Variants of an antibody Fv directed at a Clostridium DUF3783 domain-containing protein

The target was a DUF3783 domain-containing protein from Clostridium, with the sequence: MNILKDRLIIAYGLNDEEIDKLNIKFKDICIKPCVSINENMGEYTLEHILKEESLSDSDTKLPEEKVIIFNGFLGVYLQQAVKKVREVLGAKPILASTTPNSVKMTLHELIDHLVKERQYYQK

The starting Fv, numbered sequentially along each chain, was: VH: EVQLVQSGAEVKKPGESLKISCKGSGYTSTNNLVGWVRQMPGKGLEWMGIIDEDISEIRYSPSFQGQVTISADKSISTAYLQWSSLKASDTAMYYCARREVDLEKDKLKIYWGQGTLVTVSS VL: QSVLTQPPSVSGAPGQRVTISCTGSSSIIGVGEEVHWYQQLPGTAPKLLIYGNNKRASGVPDRFSGSKSGTSASLAITGLQSEDEADYYCQSVNYFLARYVFGGGTKLTVL

Here is the predicted structure of the unmutated complex.
């Protein structure tokens, strides 16, 4: 089963209202509701989340950031996904896609990487 | 048909300010992203930045952050590129570009303005 | 020098096949990036040829094709014609970072 091809939105650091806005905004191109991850899931990988596997809570702290990860959004759908998030939530959330490499990283590793990458390009 | 019409050529001295424009018409998309590209004489294309006119969000290339200001007036479908103090090294052709996305057909189109030549010399 | 490397020039005779390469580091042209290709005829604005690594823009003949593998992308032109004489640019695109990096450009001469 290719877990990378089904369209899904994975969100960290968003509140219920923000999640609801995303679900409404994406209804035409993503039928699955957003999957919300919390600060105790630092040792999860994206692969665990995509396979709906459960792990024990982690002591590893995740940064206080908003992160949205797109799975299965390709080509013009990815371009539209970025636009939809910007329209609803502005520029504050860090955006990324799943890749063969990133799905095997822990959320702690991935989010730290994304925060550093954003800082480098926004300075 | 989609058209992007840029303001005319400019001849300026170092230290002067300048604001050039890119007026769009004829598009059917709600995607209002406009990008600016510099091409120095005899050189290649350089991406400068983009503006999303719908949310007034601007993203600059690191090389141009703080060097230029990108803005737009959505009510007249016009994007702007401006300098507070021109340098001789700003001599170049400047293009605007607008993308149009058709999700149903999985198609991308990119429309370009005709370019605005800016010459900065003493 | 651009962080995306293209050969400065390529040439071919009418009817031949030419390729233009576009290479860089994995941070600039890697898995998370798409590659677009543009044609710029003398004295004109650029025109989109290829987007999303390998999709042809509207009106572009099928003798133009694109591909991407690893940290390298390629534009191929078959059945070379005199009107193909132009400058060609690759562009690496990361939509999340709003990063749209052009290669240095390649001048194609048709002999």
């Amino acid at each position: 089963m290719n877990i990378l091809k089904d369209r899904l939105i994975i969100a960290y650091g968003l509140n219920d209202e923000e999640i609801d806005k995303l679900n409404i905004k994406f209804k035409d191109i993503c039928i699955k509701p957003c999957v919300s991850i919390n600060e105790n899931m630092g040792e999860y990988t994206l692969e665990h989340i995509l396979k709906e596997e459960s792990l024990s809570d982690s002591d590893t702290k995740l940064p206080e950031e908003k992160v949205i990860i797109f799975n299965g959004f390709l080509g013009v759908y990815l371009q539209q996904a970025v636009k939809k998030v910007r329209e609803v939530l502005g520029a504050k959330p860090i955006l990324a896609s799943t890749t063969p490499n990133s799905v095997k990283m822990t959320l702690h590793e991935l989010i730290d990487h994304l925060v550093k990458e954003r800082q480098y390009y926004q300075k | 048909e989609v058209q992007l019409v840029q303001s005319g050529a400019e001849v300026k001295k170092p230290g002067e300010s300048l604001k050039i424009s890119c007026k769009g018409s004829g598009y059917t998309s709600t995607n209002n992203l406009v990008g600016w590209v510099r091409q120095m004489p005899g050189k290649g294309l350089e991406w400068m930045g983009i503006i999303d006119e719908d949310i007034s969000e601007i993203r600059y290339s690191p090389s141009f952050q703080g060097q230029v200001t990108i803005s737009a007036d959505k009510s007249i479908s016009t994007a702007y590129l401006q300098w507070s103090s021109l340098k001789a090294s700003d001599t170049a052709m400047y293009y605007c570009a607008r993308r149009e996305v058709d999700l149903e057909k999985d198609k991308l189109k990119i429309y370009w303005g005709q370019g605005t030549l800016v010459t900065v010399s003493s | 020098q651009s962080v995306l490397t293209q050969p400065p020039s390529v040439s071919g005779a009418p009817g031949q096949r030419v390729t233009i390469s576009c290479t860089g580091s994995s941070s600039i042209i890697g898995v998370g990036e798409e590659v677009h290709w543009y044609q710029q005829l003398p004295g004109t604005a650029p025109k989109l040829l290829i987007y999303g690594n390998n999709k042809r823009a509207s009106g572009v003949p099928d003798r133009f094709s694109g591909s991407k593998s690893g940290t390298s992308a390629s534009l191929a032109i078959t059945g070379l014609q005199s009107e193909d004489e132009a400058d060609y640019y690759c562009q690496s695109v990361n939509y999340f970072l709003a990063r749209y990096v052009f290669g240095g450009g390649t001048k194609l001469t048709v002999l």

All structures and outcomes were obtained by calculation, and none was measured experimentally.

The first variant, VL F96L, outperformed the starting design in silico. In CDR-L3, the phenylalanine had rested on a largely hydrophobic patch formed by target F70, L78, V82, L95, A96 and S97. Leucine retained these contacts except for V82 and S97. The smaller side chain may have fitted more comfortably, although the contacts alone did not explain the gain. This variant became the parent.

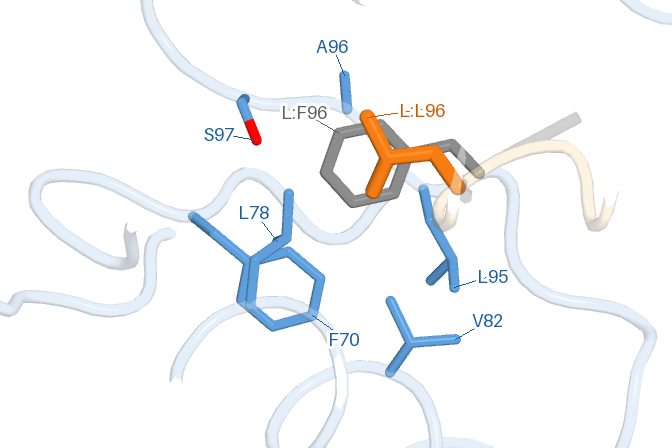
VL F96L beside target F70, L78, V82 and L95, with the old side chain in gray, the new in orange and target residues in blue. Here and below, any dashes link polar atoms that lie close in one sampled model; a bond that most other predictions lack is treated as absent in the text.

VH E57V combined with VH V101Y was strongly disfavored by the calculation. In the parent, E57 of CDR-H2 formed a salt bridge with target R86, and V101 of CDR-H3 lay against target V76. The variant could not be placed reliably on the target. Lost charge pairing or crowding by the tyrosine could have been responsible.

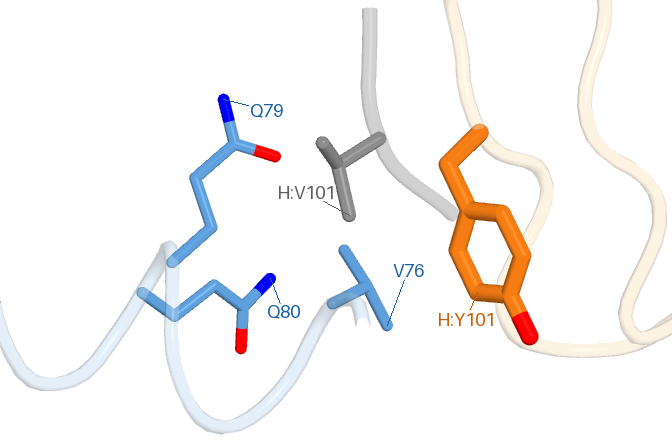
VH V101Y with target V76, Q79 and Q80.

The single change VH D54Q underperformed the parent by a wide margin. This CDR-H2 aspartate had paired with target K83 while sitting near the like charge of target E87. With neutral glutamine, no dependable binding mode was predicted, suggesting that attraction to the lysine mattered more than any repulsion from the glutamate.

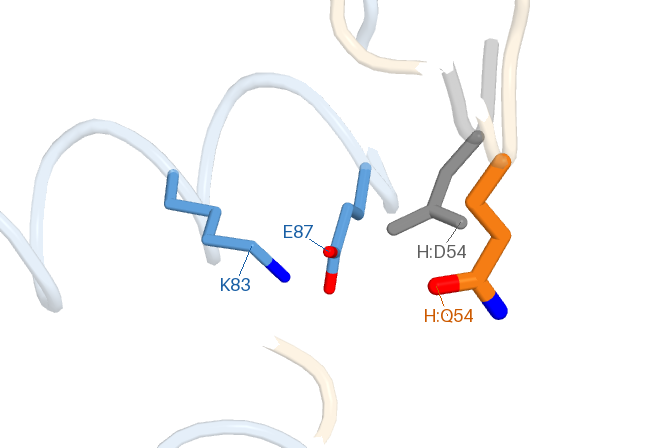
VH D54Q with target K83 and E87.

Pairing VH R59G with VH V101Y gave a heavily disfavored variant. Glycine removed a CDR-H2 positive charge close to target R86, while tyrosine replaced the valine against target V76, and the modelled complex became uncertain. Its presence in both poor pairs cast suspicion on the bulky tyrosine, but it was not tested alone.

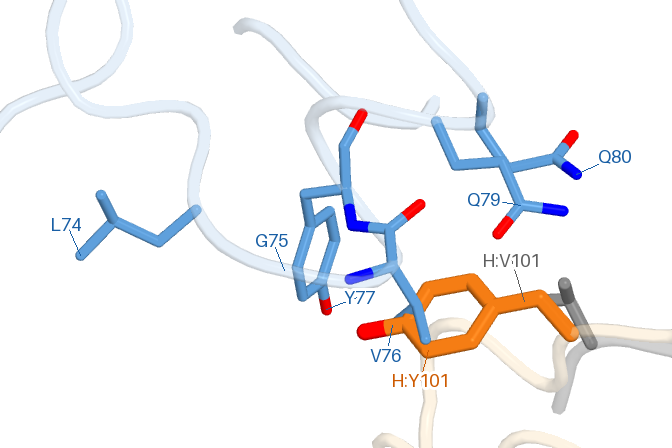
VH V101Y, laid onto the parent's pose, with target V76, Y77, Q79 and Q80.

VL V31W with VL Y95A underperformed in silico. V31 of CDR-L1 had contacted target T99, and Y95 of CDR-L3 had both leaned on and hydrogen-bonded to target Q79. Alanine could not supply that side-chain bond, and tryptophan may have been too large, but no reliable structure emerged to distinguish these explanations.

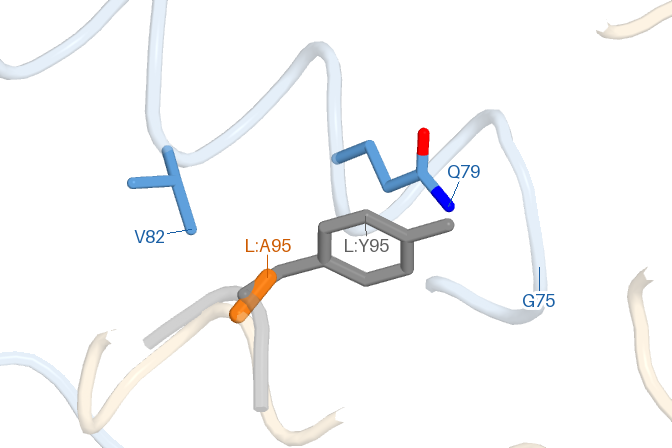
VL Y95A with target G75, Q79 and V82.

The combination of VL G32V and VL L97Y was favored by the calculation. Neither original residue had engaged the target consistently. V32 only grazed target S97 and T99, whereas Y97 lay against target E117 and Y121 and hydrogen-bonded to the glutamate. A ring bearing a hydroxyl plausibly suited this partly polar helical surface, though the changes were not separated. Both were carried forward, despite the loss of the VH N31 contact with target K83 and the VH E57 salt bridge to target R86.

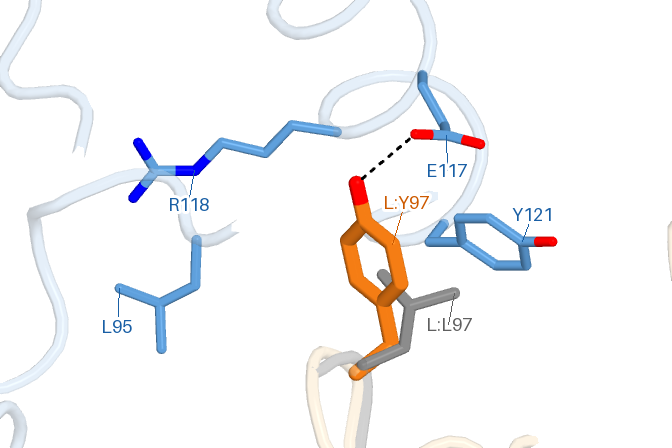
VL L97Y with target L95, E117, R118 and Y121.

Against this new parent, VL L96K was strongly disfavored. The leucine had been seated on target F70, L95 and A96, and the lysine variant had no well-defined placement. The likely cost was that of bringing a charged group onto a nonpolar patch.

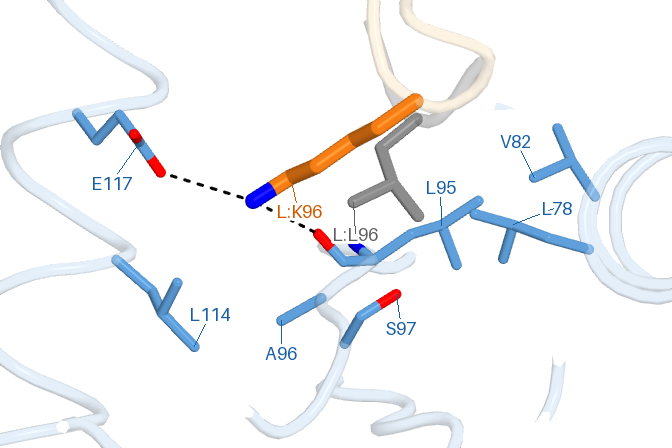
VL L96K with target L78, V82, L95, A96 and E117.

A variant carrying VH L103K and VL Y95S greatly underperformed. L103 of CDR-H3 had nestled among target V76, Y77 and Q80, with a backbone hydrogen bond to Y77, while VL Y95 covered target L78 and Q79. The calculation found no convincing arrangement for the variant, perhaps because both changes withdrew nonpolar surface from the same helix.

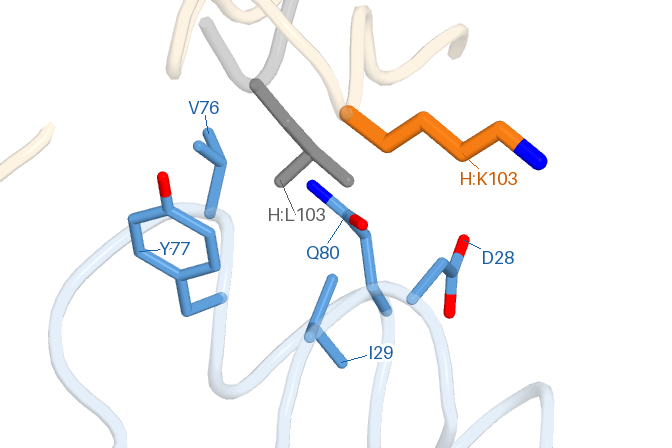
VH L103K with target I29, V76, Y77 and Q80.

VL L96I performed on a par with the parent in silico. Isoleucine kept the contacts with target L95 and A96 but not with F70. The position therefore seemed to tolerate either aliphatic shape, and leucine was retained.

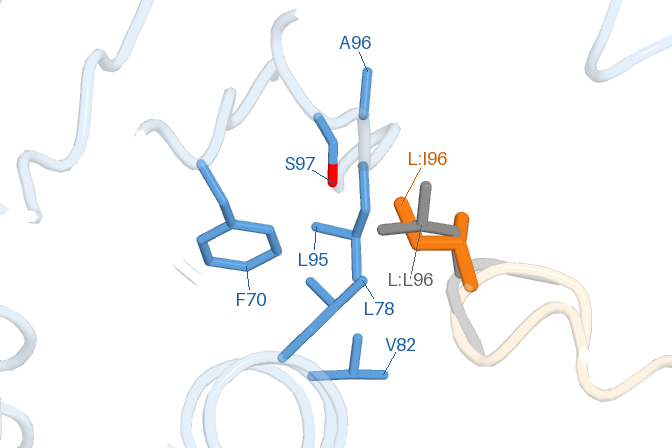
VL L96I with target F70, L78, L95 and A96.

When VH L108T was joined with VL Y95W, the calculation strongly disfavored the result. L108 of CDR-H3 had only skimmed target V76 and Q79, whereas VL Y95 sat against target L78 and Q79. The variant's orientation remained unresolved. The larger indole may have crowded the helix, or threonine may have unsettled CDR-H3.

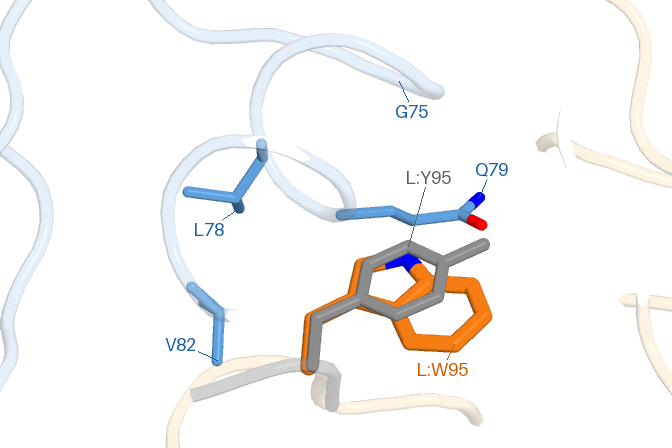
VL Y95W with target G75, L78, Q79 and V82.

The CDR-H1 changes VH N31D and VH L33T together outperformed the parent. N31 had made only glancing contact with target Q80 and K83, but D31 formed a salt bridge with that lysine. T33 brushed K83, where L33 had made no persistent contact, and VH D54 now also packed against it. Better charge complementarity was a plausible explanation, although neither change was isolated. The pair was kept in the new parent.

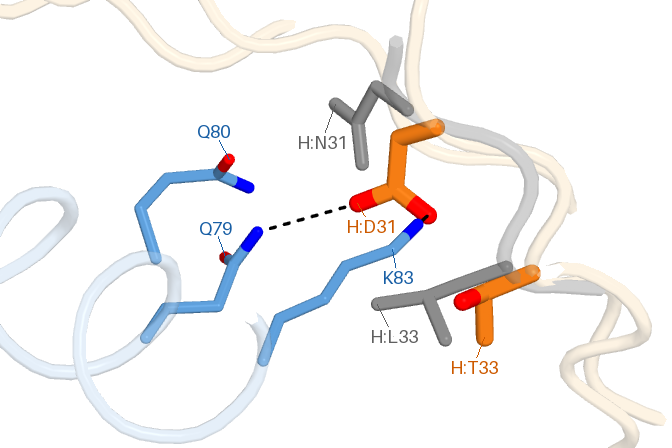
VH N31D and VH L33T with target Q79, Q80 and K83.

VH I55K with VH R99H was disfavored by a large margin. I55 of CDR-H2 had lain across target R86 and E87, but lysine found no lasting partner. In CDR-H3, histidine scarcely reached target Q79, on which the arginine had rested. The salt bridges from VH D31 and D54 to target K83 also disappeared, so an added positive charge may have disturbed this acidic cluster.

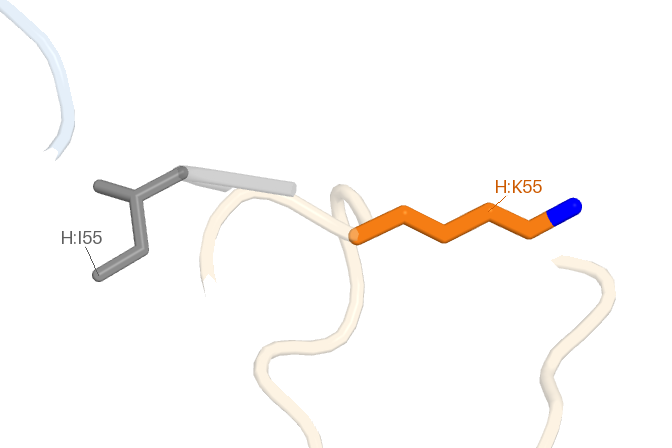
VH I55K, with the parent laid onto the new pose and no target residue near enough to be drawn.

Introducing VH T33D and VH L103Y produced a variant that severely underperformed in silico. D33 turned a marginal contact with target K83 into a salt bridge. Y103 touched target V76, Q79 and Q80 but lacked the leucine's packing and backbone hydrogen bond with Y77. VH D54, I55 and R99 lost packing against target K83, E87 and Q79, respectively. Neither the extra salt bridge nor new contacts from VH E57 and D106 appeared to compensate.

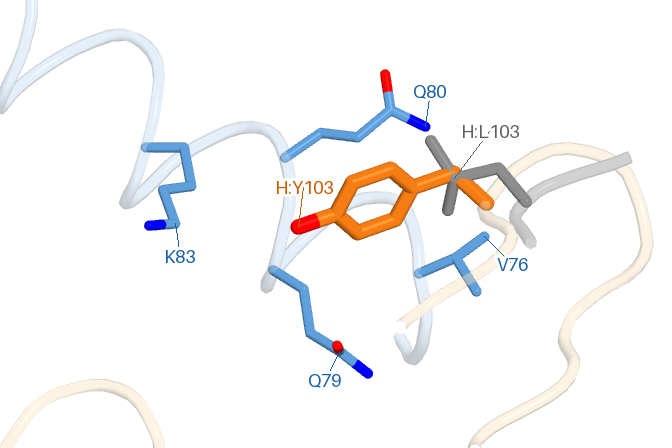
VH L103Y, with the parent laid onto the new pose, beside target V76, Q79, Q80 and K83.

For VH R99N, the calculation showed no clear preference. Asparagine kept only a faint contact with target Q79, where arginine had packed, and VL R99 lost its hydrogen bond and packing with target Y121. These interactions seemed dispensable in this setting, and the parent was left unchanged.

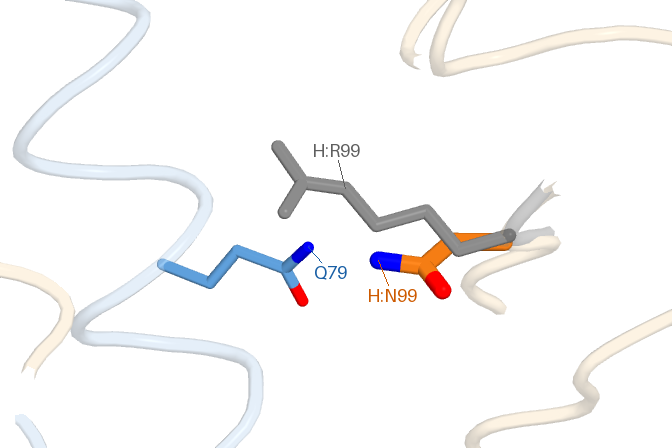
VH R99N with target Q79.

VL E34D together with VL L96K was strongly disfavored. In CDR-L1, the shorter aspartate lost the glutamate's hydrogen bond to the backbone of target G75. K96 formed a salt bridge with target E117, and contacted target L95 with a hydrogen bond to its backbone, but gave up the leucine's contacts with target F70, L78 and A96. Given the result for lysine alone, polar bonds were probably a poor exchange for hydrophobic packing here.

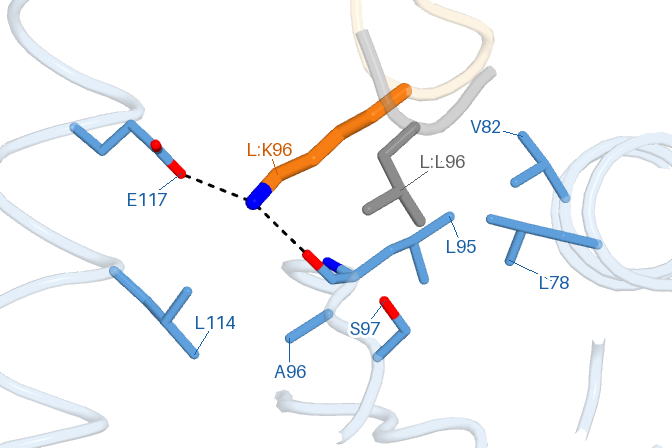
VL L96K with target L78, L95, A96 and E117.

The best design overall carried VH N31D and L33T with VL G32V, F96L and L97Y. It far outperformed the starting design in silico, and its interface was predicted with confidence.

Its sequence was: VH: EVQLVQSGAEVKKPGESLKISCKGSGYTSTDNTVGWVRQMPGKGLEWMGIIDEDISEIRYSPSFQGQVTISADKSISTAYLQWSSLKASDTAMYYCARREVDLEKDKLKIYWGQGTLVTVSS VL: QSVLTQPPSVSGAPGQRVTISCTGSSSIIGVVEEVHWYQQLPGTAPKLLIYGNNKRASGVPDRFSGSKSGTSASLAITGLQSEDEADYYCQSVNYLYARYVFGGGTKLTVL

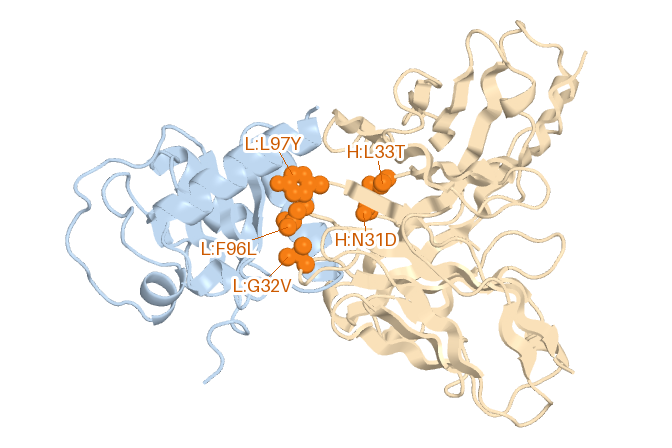
The final complex, with the target in pale blue, the Fv in pale orange and side chains differing from the start as orange spheres.

Taken together, the predictions favored a medium-sized aliphatic residue at VL 96, facing target F70, L78, L95 and A96, and acidic residues around target K83, supplied by VH D31, D52 and D54. Single changes supported the preferences at VL 96 and VH 54, whereas the rest were inferred from paired changes or modelled contacts. The favored design placed VH V101 and L103 against the helix at target V76, VH I55 across target R86 and E87, and VL E34 within reach of the target G75 backbone. Tyrosines at VL 95 and 97 covered target L78 and Q79, and target E117 and Y121, respectively, while VH 99 accepted arginine or asparagine.

The calculations argued most directly against lysine at VL 96 and against replacing the acid at VH 54 with an amide. More tentatively, they disfavored tyrosine at VH 101 or 103, lysine at VH 55 or 103, and smaller or larger substitutes for VL Y95. Added salt bridges were not favored when established packing was lost along with them.